Side-chain substitutions in a nanobody against a Streptomyces cytoplasmic protein

The target was a cytoplasmic protein from Streptomyces, or possibly one domain of it.

Target sequence: MAATGLADVKVGDPLVLVTGNRFRGDEPVTVSRIGTKYLYVTLHGHERRERFDRKTGVEEGNVGIRARLMTQPQYDEMKQRESLFMELLAAGINVKHEVRPEVTTDQLRALLAVIKPAA

Starting nanobody, numbered sequentially along the chain: QVQLQESGGGLEQPGGSLRLSCATSGVTGSITAQGWYRQAPGKQRELVATFLDNGIAVYADFVEGRFTISRDNAKNTVYLQMNGLRPEDTAVYYCHAPIPKPGTPGYRMYWGQGTQVTVSS

Folding the sequences together gives this model.
Amino acid sequence: MAATGLADVKVGDPLVLVTGNRFRGDEPVTVSRIGTKYLYVTLHGHERRERFDRKTGVEEGNVGIRARLMTQPQYDEMKQRESLFMELLAAGINVKHEVRPEVTTDQLRALLAVIKPAA
Amino acid sequence: QVQLQESGGGLEQPGGSLRLSCATSGVTGSITAQGWYRQAPGKQRELVATFLDNGIAVYADFVEGRFTISRDNAKNTVYLQMNGLRPEDTAVYYCHAPIPKPGTPGYRMYWGQGTQVTVSS
């Protein structure tokens, strides 16, 4: 069973590497090392040199689009939320990026229920 | 029994303001999202604004910062402050809320009777 959050991961656990790069896609990875501040992962049998914040999973380094580690449950919810935002946008409702972290998945479902009759 | 009652519509000049009210009764819990649709003659209903139960407001793009939705929890009333009114804002404005169905997944949609907003051209 995969851990529900990053705090509970162990060496050998599966995670998802979310790159933010449409060309690469997201990749399954395995936890290879756990430090006090960083996580390290193996992709395709090789430990990556990149370091990921132990708490957030965000790749250490430059500003801009940075890769992020997620557990499978975190990844699944992210994908569900992306689908909900896309459906709302297609219906003319642009949930501003600055407020999205404060909008729950249940609230997104309630919003969508207003604009989409039951199938 | 859930009821939504709109008020506050009327006739305004371009650039003017109106404040719509939607009083809710018959609900025994928090409403996850509550807001406003509008329908102009010959057009489909479109969402204007929604107020979420954690205080976040969501607006349609055409609002362009002109309208503000808010809630008075003590009165179970949602407001739509409409500023900078334009002739294209002319429509019947409906209060709406999706209410979770008891004991099953999904929502039942509740609507008010509508209030007419007319902005002279």
């Amino acid at each position: 069973m995969a851990a529900t959050g990053l705090a509970d991961v162990k060496v050998g656990d599966p995670l998802v590497l979310v790159t933010g790069n449409r060309f690469r896609g997201d990749e399954p990875v395995t936890v290879s090392r756990i430090g006090t501040k960083y996580l390290y992962v193996t992709l395709h049998g090789h430990e990556r040199r990149e370091r990921f914040d132990r708490k957030t999973g965000v790749e250490e380094g430059n500003v801009g689009i940075r890769a992020r580690l997620m557990t499978q449950p975190q990844y699944d919810e992210m994908k569900q939320r992306e689908s909900l935002f896309m459906e709302l946008l297609a219906a003319g409702i642009n949930v501003k990026h600055e407020v999205r972290p404060e909008v729950t998945t249940d609230q997104l479902r309630a919003l969508l229920a207003v604009i989409k009759p039951a199938a | 029994q859930v009821q939504l009652q709109e008020s506050g519509g009327g006739l305004e000049q371009p650039g003017g303001s109106l404040r719509l009210s939607c009083a809710t009764s018959g609900v025994t819990g928090s409403i996850t999202a509550q807001g406003w649709y509008r329908q102009a003659p010959g057009k489909q209903r479109e969402l204007v604004a929604t107020f979420l139960d954690n205080g976040i407001a969501v607006y349609a793009d055409f609002v362009e910062g002109r309208f503000t939705i808010s809630r008075d929890n003590a009165k179970n009333t949602v407001y739509l402050q409409m500023n900078g009114l334009r002739p294209e804002d002319t429509a019947v404005y409906y209060c709406h809320a999706p209410i979770p169905k008891p004991g099953t997944p999904g929502y039942r949609m509740y609507w008010g009777q509508g209030t007419q907003v007319t902005v002279s051209s």

All structures and binding effects described here were predicted by computation, and none was measured in the laboratory.

The first trial made T50I+L52W in the binder's CDR2, and predicted binding was weaker than for the starting design, which served as the reference. Both substitutions added hydrophobic bulk. Neither design settled into a reliable position on the target, so there were no contacts to explain the difference.

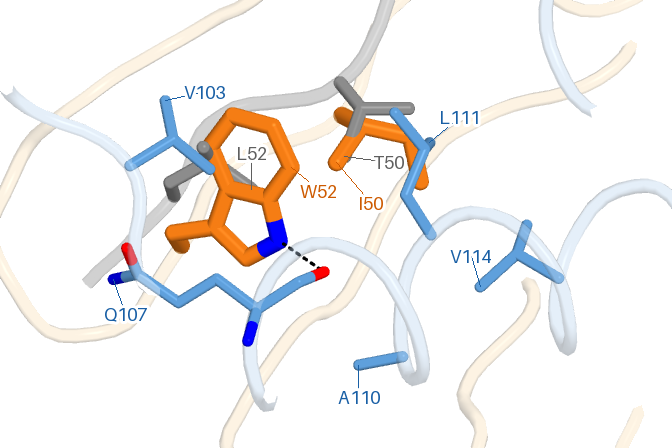
The L52W and T50I sites, with old side chains in gray, new ones in orange and target residues V103, Q107, A110, L111 and V114 in blue. Only one of the repeated predictions is pictured each time, with dashes for its possible hydrogen bonds; some don't hold up in repeat predictions, and the text doesn't count them.

The pair T32V+L52N was predicted to be damaging. It removed a hydroxyl from CDR1 and put a polar amide in place of a CDR2 leucine. The binding arrangement remained uncertain, and neither substitution could be blamed separately.

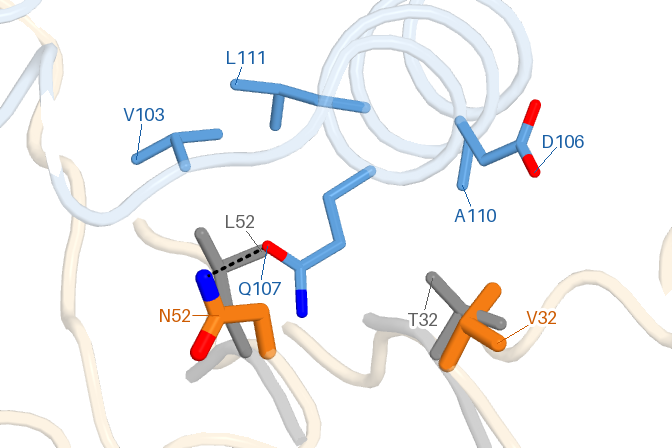
L52N and T32V beside target V103, D106, Q107, A110 and L111.

With D53F+Y107P, predicted binding was weaker. The binder exchanged an acid in CDR2 for an aromatic ring, and an aromatic ring in CDR3 for proline, which restricts the backbone. No dependable complex emerged to show which mattered.

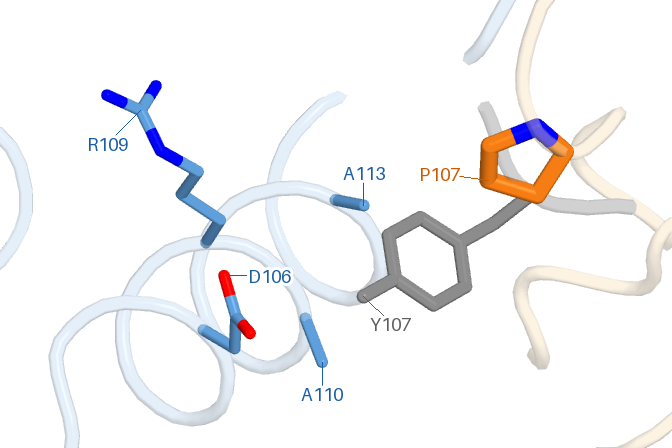
Y107P near target D106, R109, A110 and A113.

The CDR2 combination D53G+I56L was predicted to be tolerated, with little change from the reference. Some contacts could now be described: binder G53 grazed target Q107, and binder L56 rested against target V103, a natural nonpolar partner. They brought no clear benefit, and the starting design was kept.

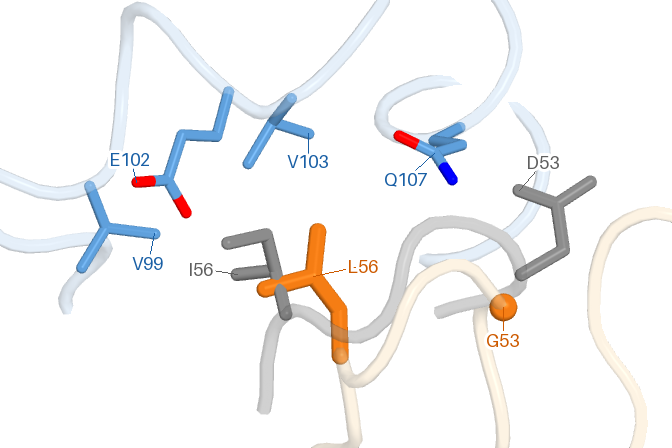
I56L and D53G with target V99, E102, V103 and Q107.

Substituting L52H+D53P gave weaker predicted binding. This placed a polar ring and a rigid proline side by side in CDR2. Like the reference, the variant had no well-defined placement, leaving the cause unresolved.

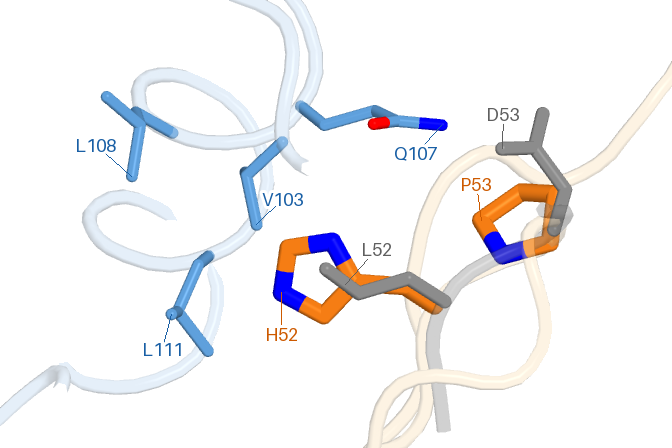
L52H and D53P near target V103, Q107, L108 and L111.

N54D+Y107G was predicted to be damaging. It added a negative charge to CDR2 and stripped an aromatic side chain from CDR3, probably making that loop more flexible. The model offered no trustworthy contacts by which to judge either effect.

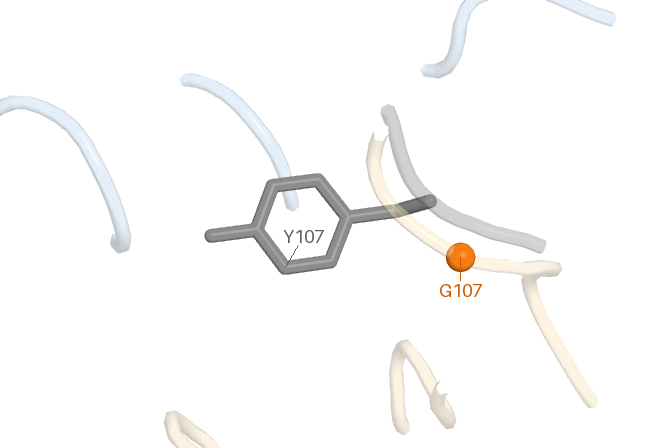
Y107G, with the old binder laid onto the new pose and no target residue close enough to be drawn.

The single substitution Y59K left predicted binding essentially unchanged. The new CDR2 lysine made no persistent contact with the target, so its positive charge apparently found no useful partner. The starting design remained the reference.

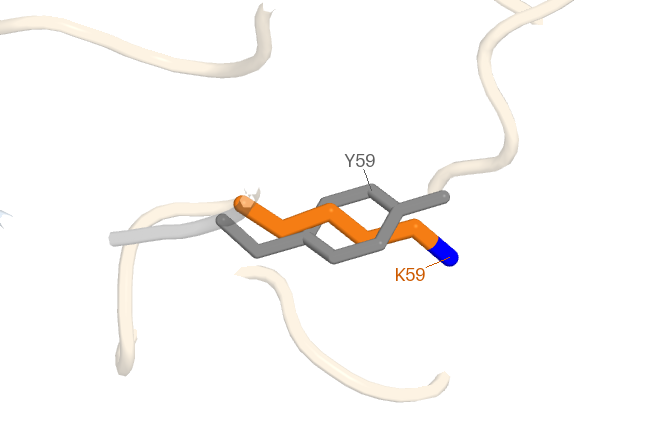
Y59K, with no target residue near enough to be drawn.

T32I+M109V was predicted to be highly advantageous. Where the starting design had lacked a reliable placement, binder I32 in CDR1 now lay against target D106 and A110, and binder V109 in CDR3 met target A113 and V114. All of these target residues belonged to one helical stretch. Isoleucine and valine are nonpolar and have few conformations, which may have suited a surface where small alanines allowed a close approach. Neither substitution was tested alone, so the credit belonged to the pair. This design became the reference.

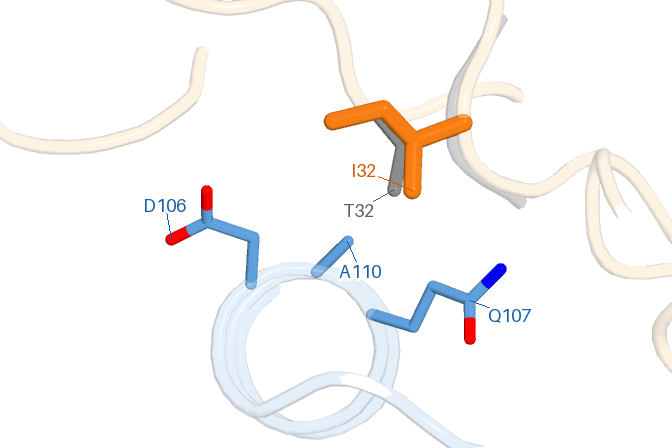
T32I beside target D106, Q107 and A110.

Predicted binding was much weaker with T50I+I56F. In the reference, binder T50 touched target L111, and binder I56 lay against target E102 and V103; the variant lost its defined placement altogether. The phenylalanine ring may have been too large, or isoleucine may have had an unsuitable shape at position 50. The trial could not separate these possibilities.

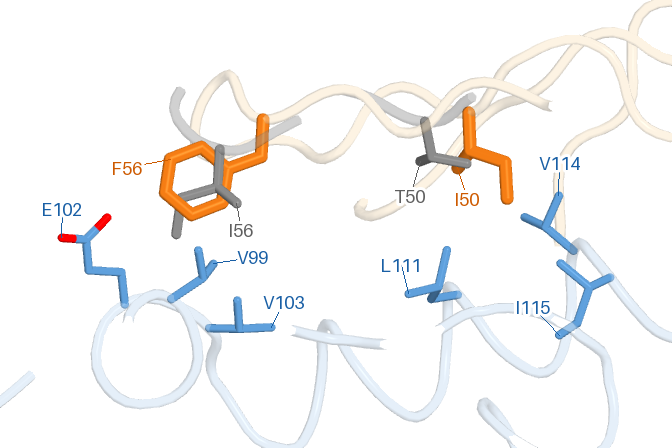
I56F and T50I among target V99, E102, V103, L111, V114 and I115.

On its own, D53P was predicted to be severely damaging. Binder D53 had formed a hydrogen bond with target Q107, and with proline the complex was no longer reliably modelled. Proline cannot reproduce that side-chain bond and also constrains the backbone, so either effect could have disturbed CDR2. Glycine had been tolerated here, though alongside another substitution and in a design with no settled interface to lose.

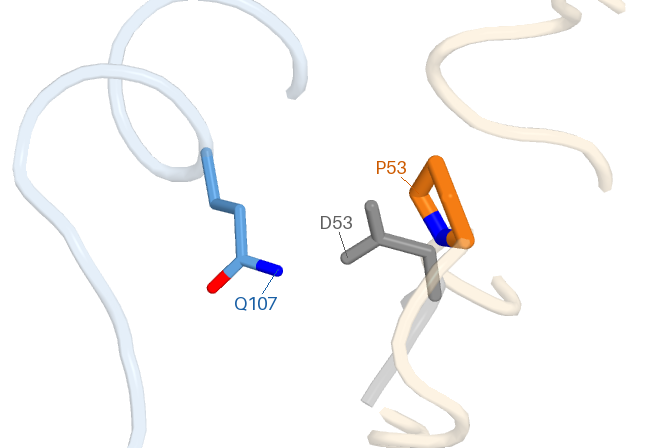
D53P next to target Q107.

Y107R in CDR3 weakened predicted binding. The binder's tyrosine had formed a hydrogen bond to the backbone of target D106 and covered target R109, A110 and A113, whereas arginine kept no lasting contact. A flat ring probably suited this helical surface better than a flexible, charged chain, which might also have been repelled by target R109.

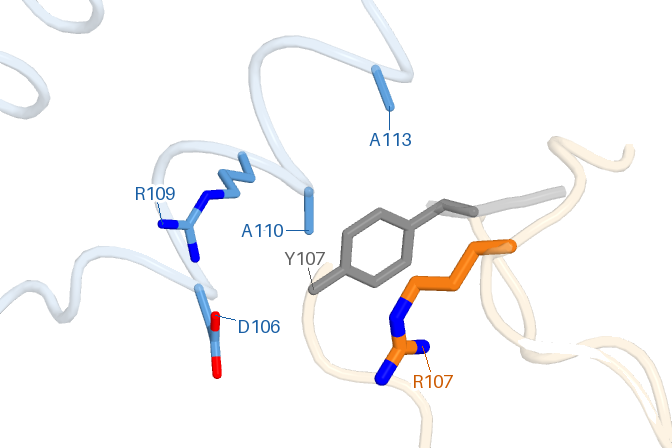
Y107R with target D106, R109, A110 and A113.

The combination N54Y+H96M was predicted to be damaging. Binder N54 in CDR2 had made hydrogen bonds to target Q107 and the backbone of target E102, but tyrosine only brushed Q107. In CDR3, methionine touched target V114 as histidine had.

The rest of the interface also shifted. Binder A33 reached target A110, binder T50 reached target V114, and the backbone of binder D53 formed a hydrogen bond with target Q107. However, binder L47 lost target I93, and binder L52 lost target V103 and Q107. Removing the well-placed asparagine was a plausible cause, although a contribution from H96M could not be excluded.

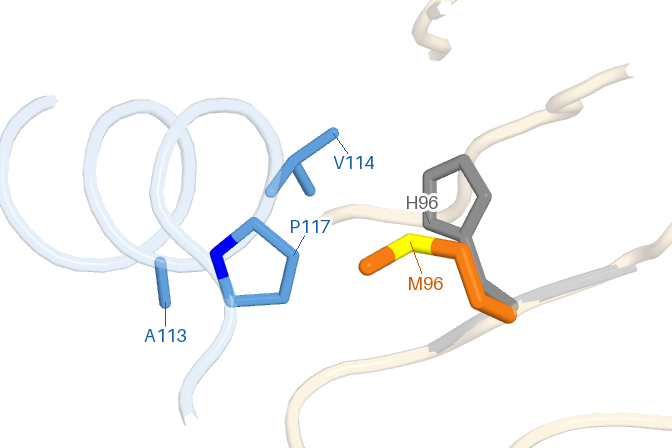
H96M near target A113, V114 and P117, with the old binder laid onto the new pose.

For T50L+Y59M, both in CDR2, predicted binding was stronger. Binder L50 kept the threonine's contact with target L111 and extended to target I93, bridging a helix and a loop. Position 59 stayed marginal, with tyrosine skimming target G92 and methionine skimming target I93. Binder A33 also gained contact with target L111, and binder V58 with target V95, while binder Y107 gave up its hydrogen bond to target D106 and its contact with target A113.

The contacts suggested that leucine filled a hydrophobic space, though its effect was not isolated. Both earlier pairs containing T50I had fared poorly, so the position of the side chain's branch may have mattered, as may the accompanying substitutions. The T50L+Y59M design became the reference.

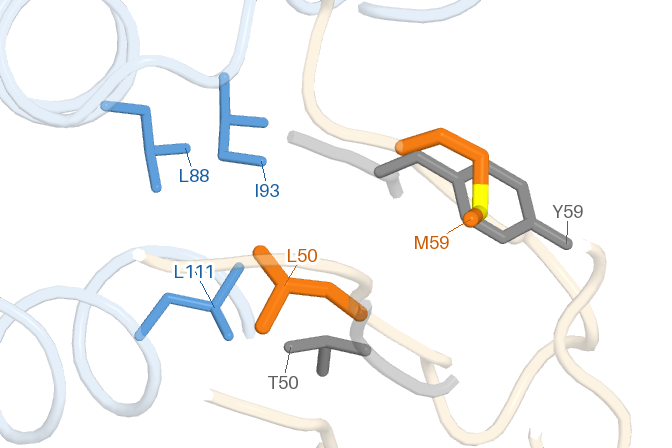
T50L and Y59M with target L88, I93 and L111.

L52Q was predicted to be strongly damaging. The binder's leucine had nestled among target V103, Q107 and L111, and with glutamine no convincing complex remained. A polar amide was probably costly to bury between the valine and leucine. Earlier pairs carrying asparagine, histidine or tryptophan here had also fared worse, consistent with a need for both nonpolar character and moderate size.

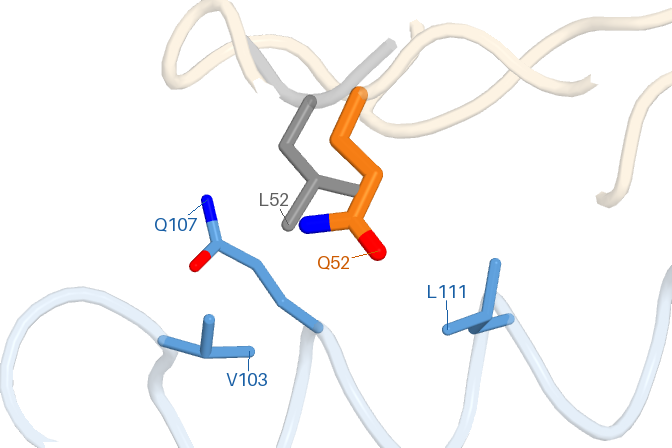
L52Q among target V103, Q107 and L111.

With L50K+I56H, predicted binding was far weaker. Binder L50 had contacted target I93 and L111, and binder I56 had contacted target V99, E102 and V103; the variant could not be placed with confidence. Burying a lysine charge between hydrophobic residues was a likely penalty. Histidine also brought a polar ring to a largely aliphatic patch, and the share of each remained unknown.

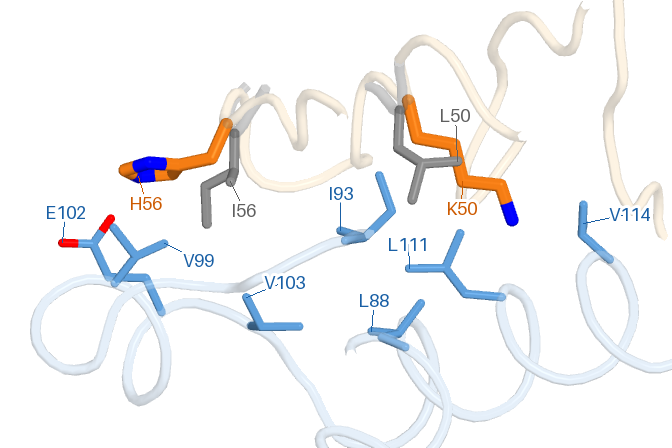
I56H and L50K near target I93, V99, E102, V103 and L111, with the variant laid onto the earlier design's pose.

The CDR2 substitution V58L was predicted to be advantageous. Binder L58 met the same target loop residues as valine had, I93 and V95, while binder I56 lost its contact with target V103. The contacts alone therefore did not explain the gain, although the longer side chain may have fitted the hydrophobic loop more closely. This design was carried forward as the reference.

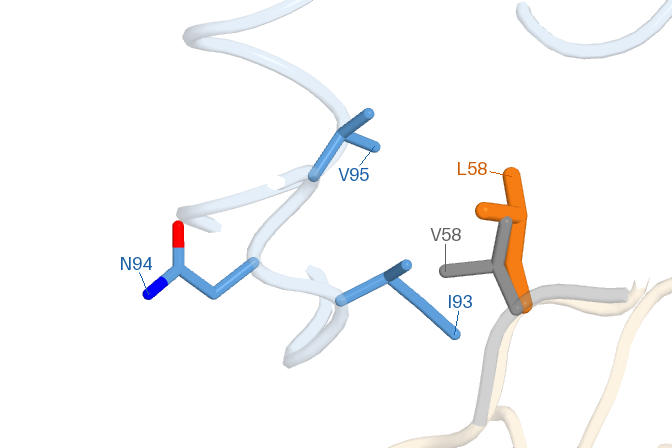
V58L beside target I93, N94 and V95.

A33P in CDR1 gave weaker predicted binding. The binder's alanine had touched target L111, but proline held no consistent contact, and the neighboring binder I32 lost target D106 and Q107. Binder Y107 regained its hydrogen bond to the backbone of target D106, which did not make up the difference. Proline may have bent CDR1 away from the helix, and the substitution was not kept.

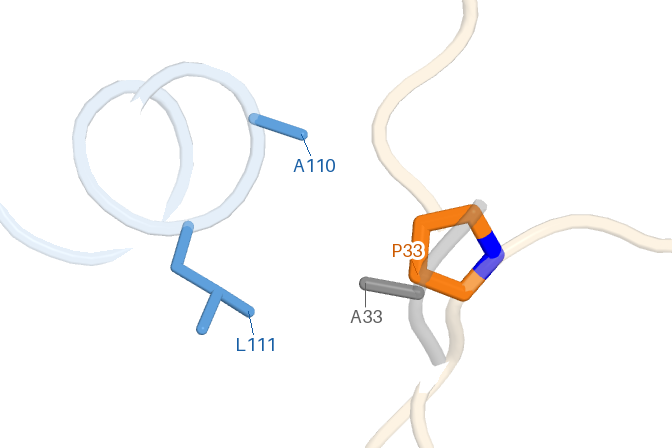
A33P near target A110 and L111.

The best design overall carried T32I+T50L+V58L+Y59M+M109V. Its predicted binding was much stronger than that of the starting nanobody, and its interface was modelled with moderate confidence.

Final sequence: QVQLQESGGGLEQPGGSLRLSCATSGVTGSIIAQGWYRQAPGKQRELVALFLDNGIALMADFVEGRFTISRDNAKNTVYLQMNGLRPEDTAVYYCHAPIPKPGTPGYRVYWGQGTQVTVSS

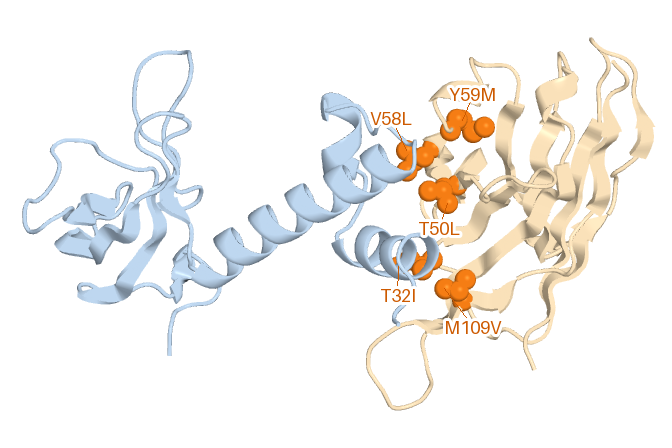
The whole final complex, with the target in pale blue, the binder in pale orange and side chains that differ from the start as orange spheres.

Taken together, the predictions favored aliphatic side chains of moderate size over the target's hydrophobic helix face and nearby loop. Binder L50 spanned target I93 and L111, binder L52 sat among target V103, Q107 and L111, and binder L58 covered target I93 and V95. Along the helix, they favored binder I32 at target D106 and Q107, a small A33 at target L111, an aromatic Y107 at target A110, and V109 at target A113 and V114. Binder Y37, H96 and P98 also met target V114, and binder L47 met target I93, though their individual contributions were not tested.

Polar groups were favored where they had defined partners. Binder D53 and N54 formed hydrogen bonds with target Q107, N54 also reached the backbone of target E102, and binder D61 made a backbone hydrogen bond with target G92. The hydrogen bond from binder Y107 appeared dispensable, and binder position 59 contributed little direct contact.

The predictions argued against proline at binder positions 33 and 53, a polar residue at 52, and arginine at 107. Less certainly, because the evidence came from paired substitutions, they also disfavored lysine or isoleucine at 50, tyrosine or aspartate at 54, and rings at 52 or in place of I56.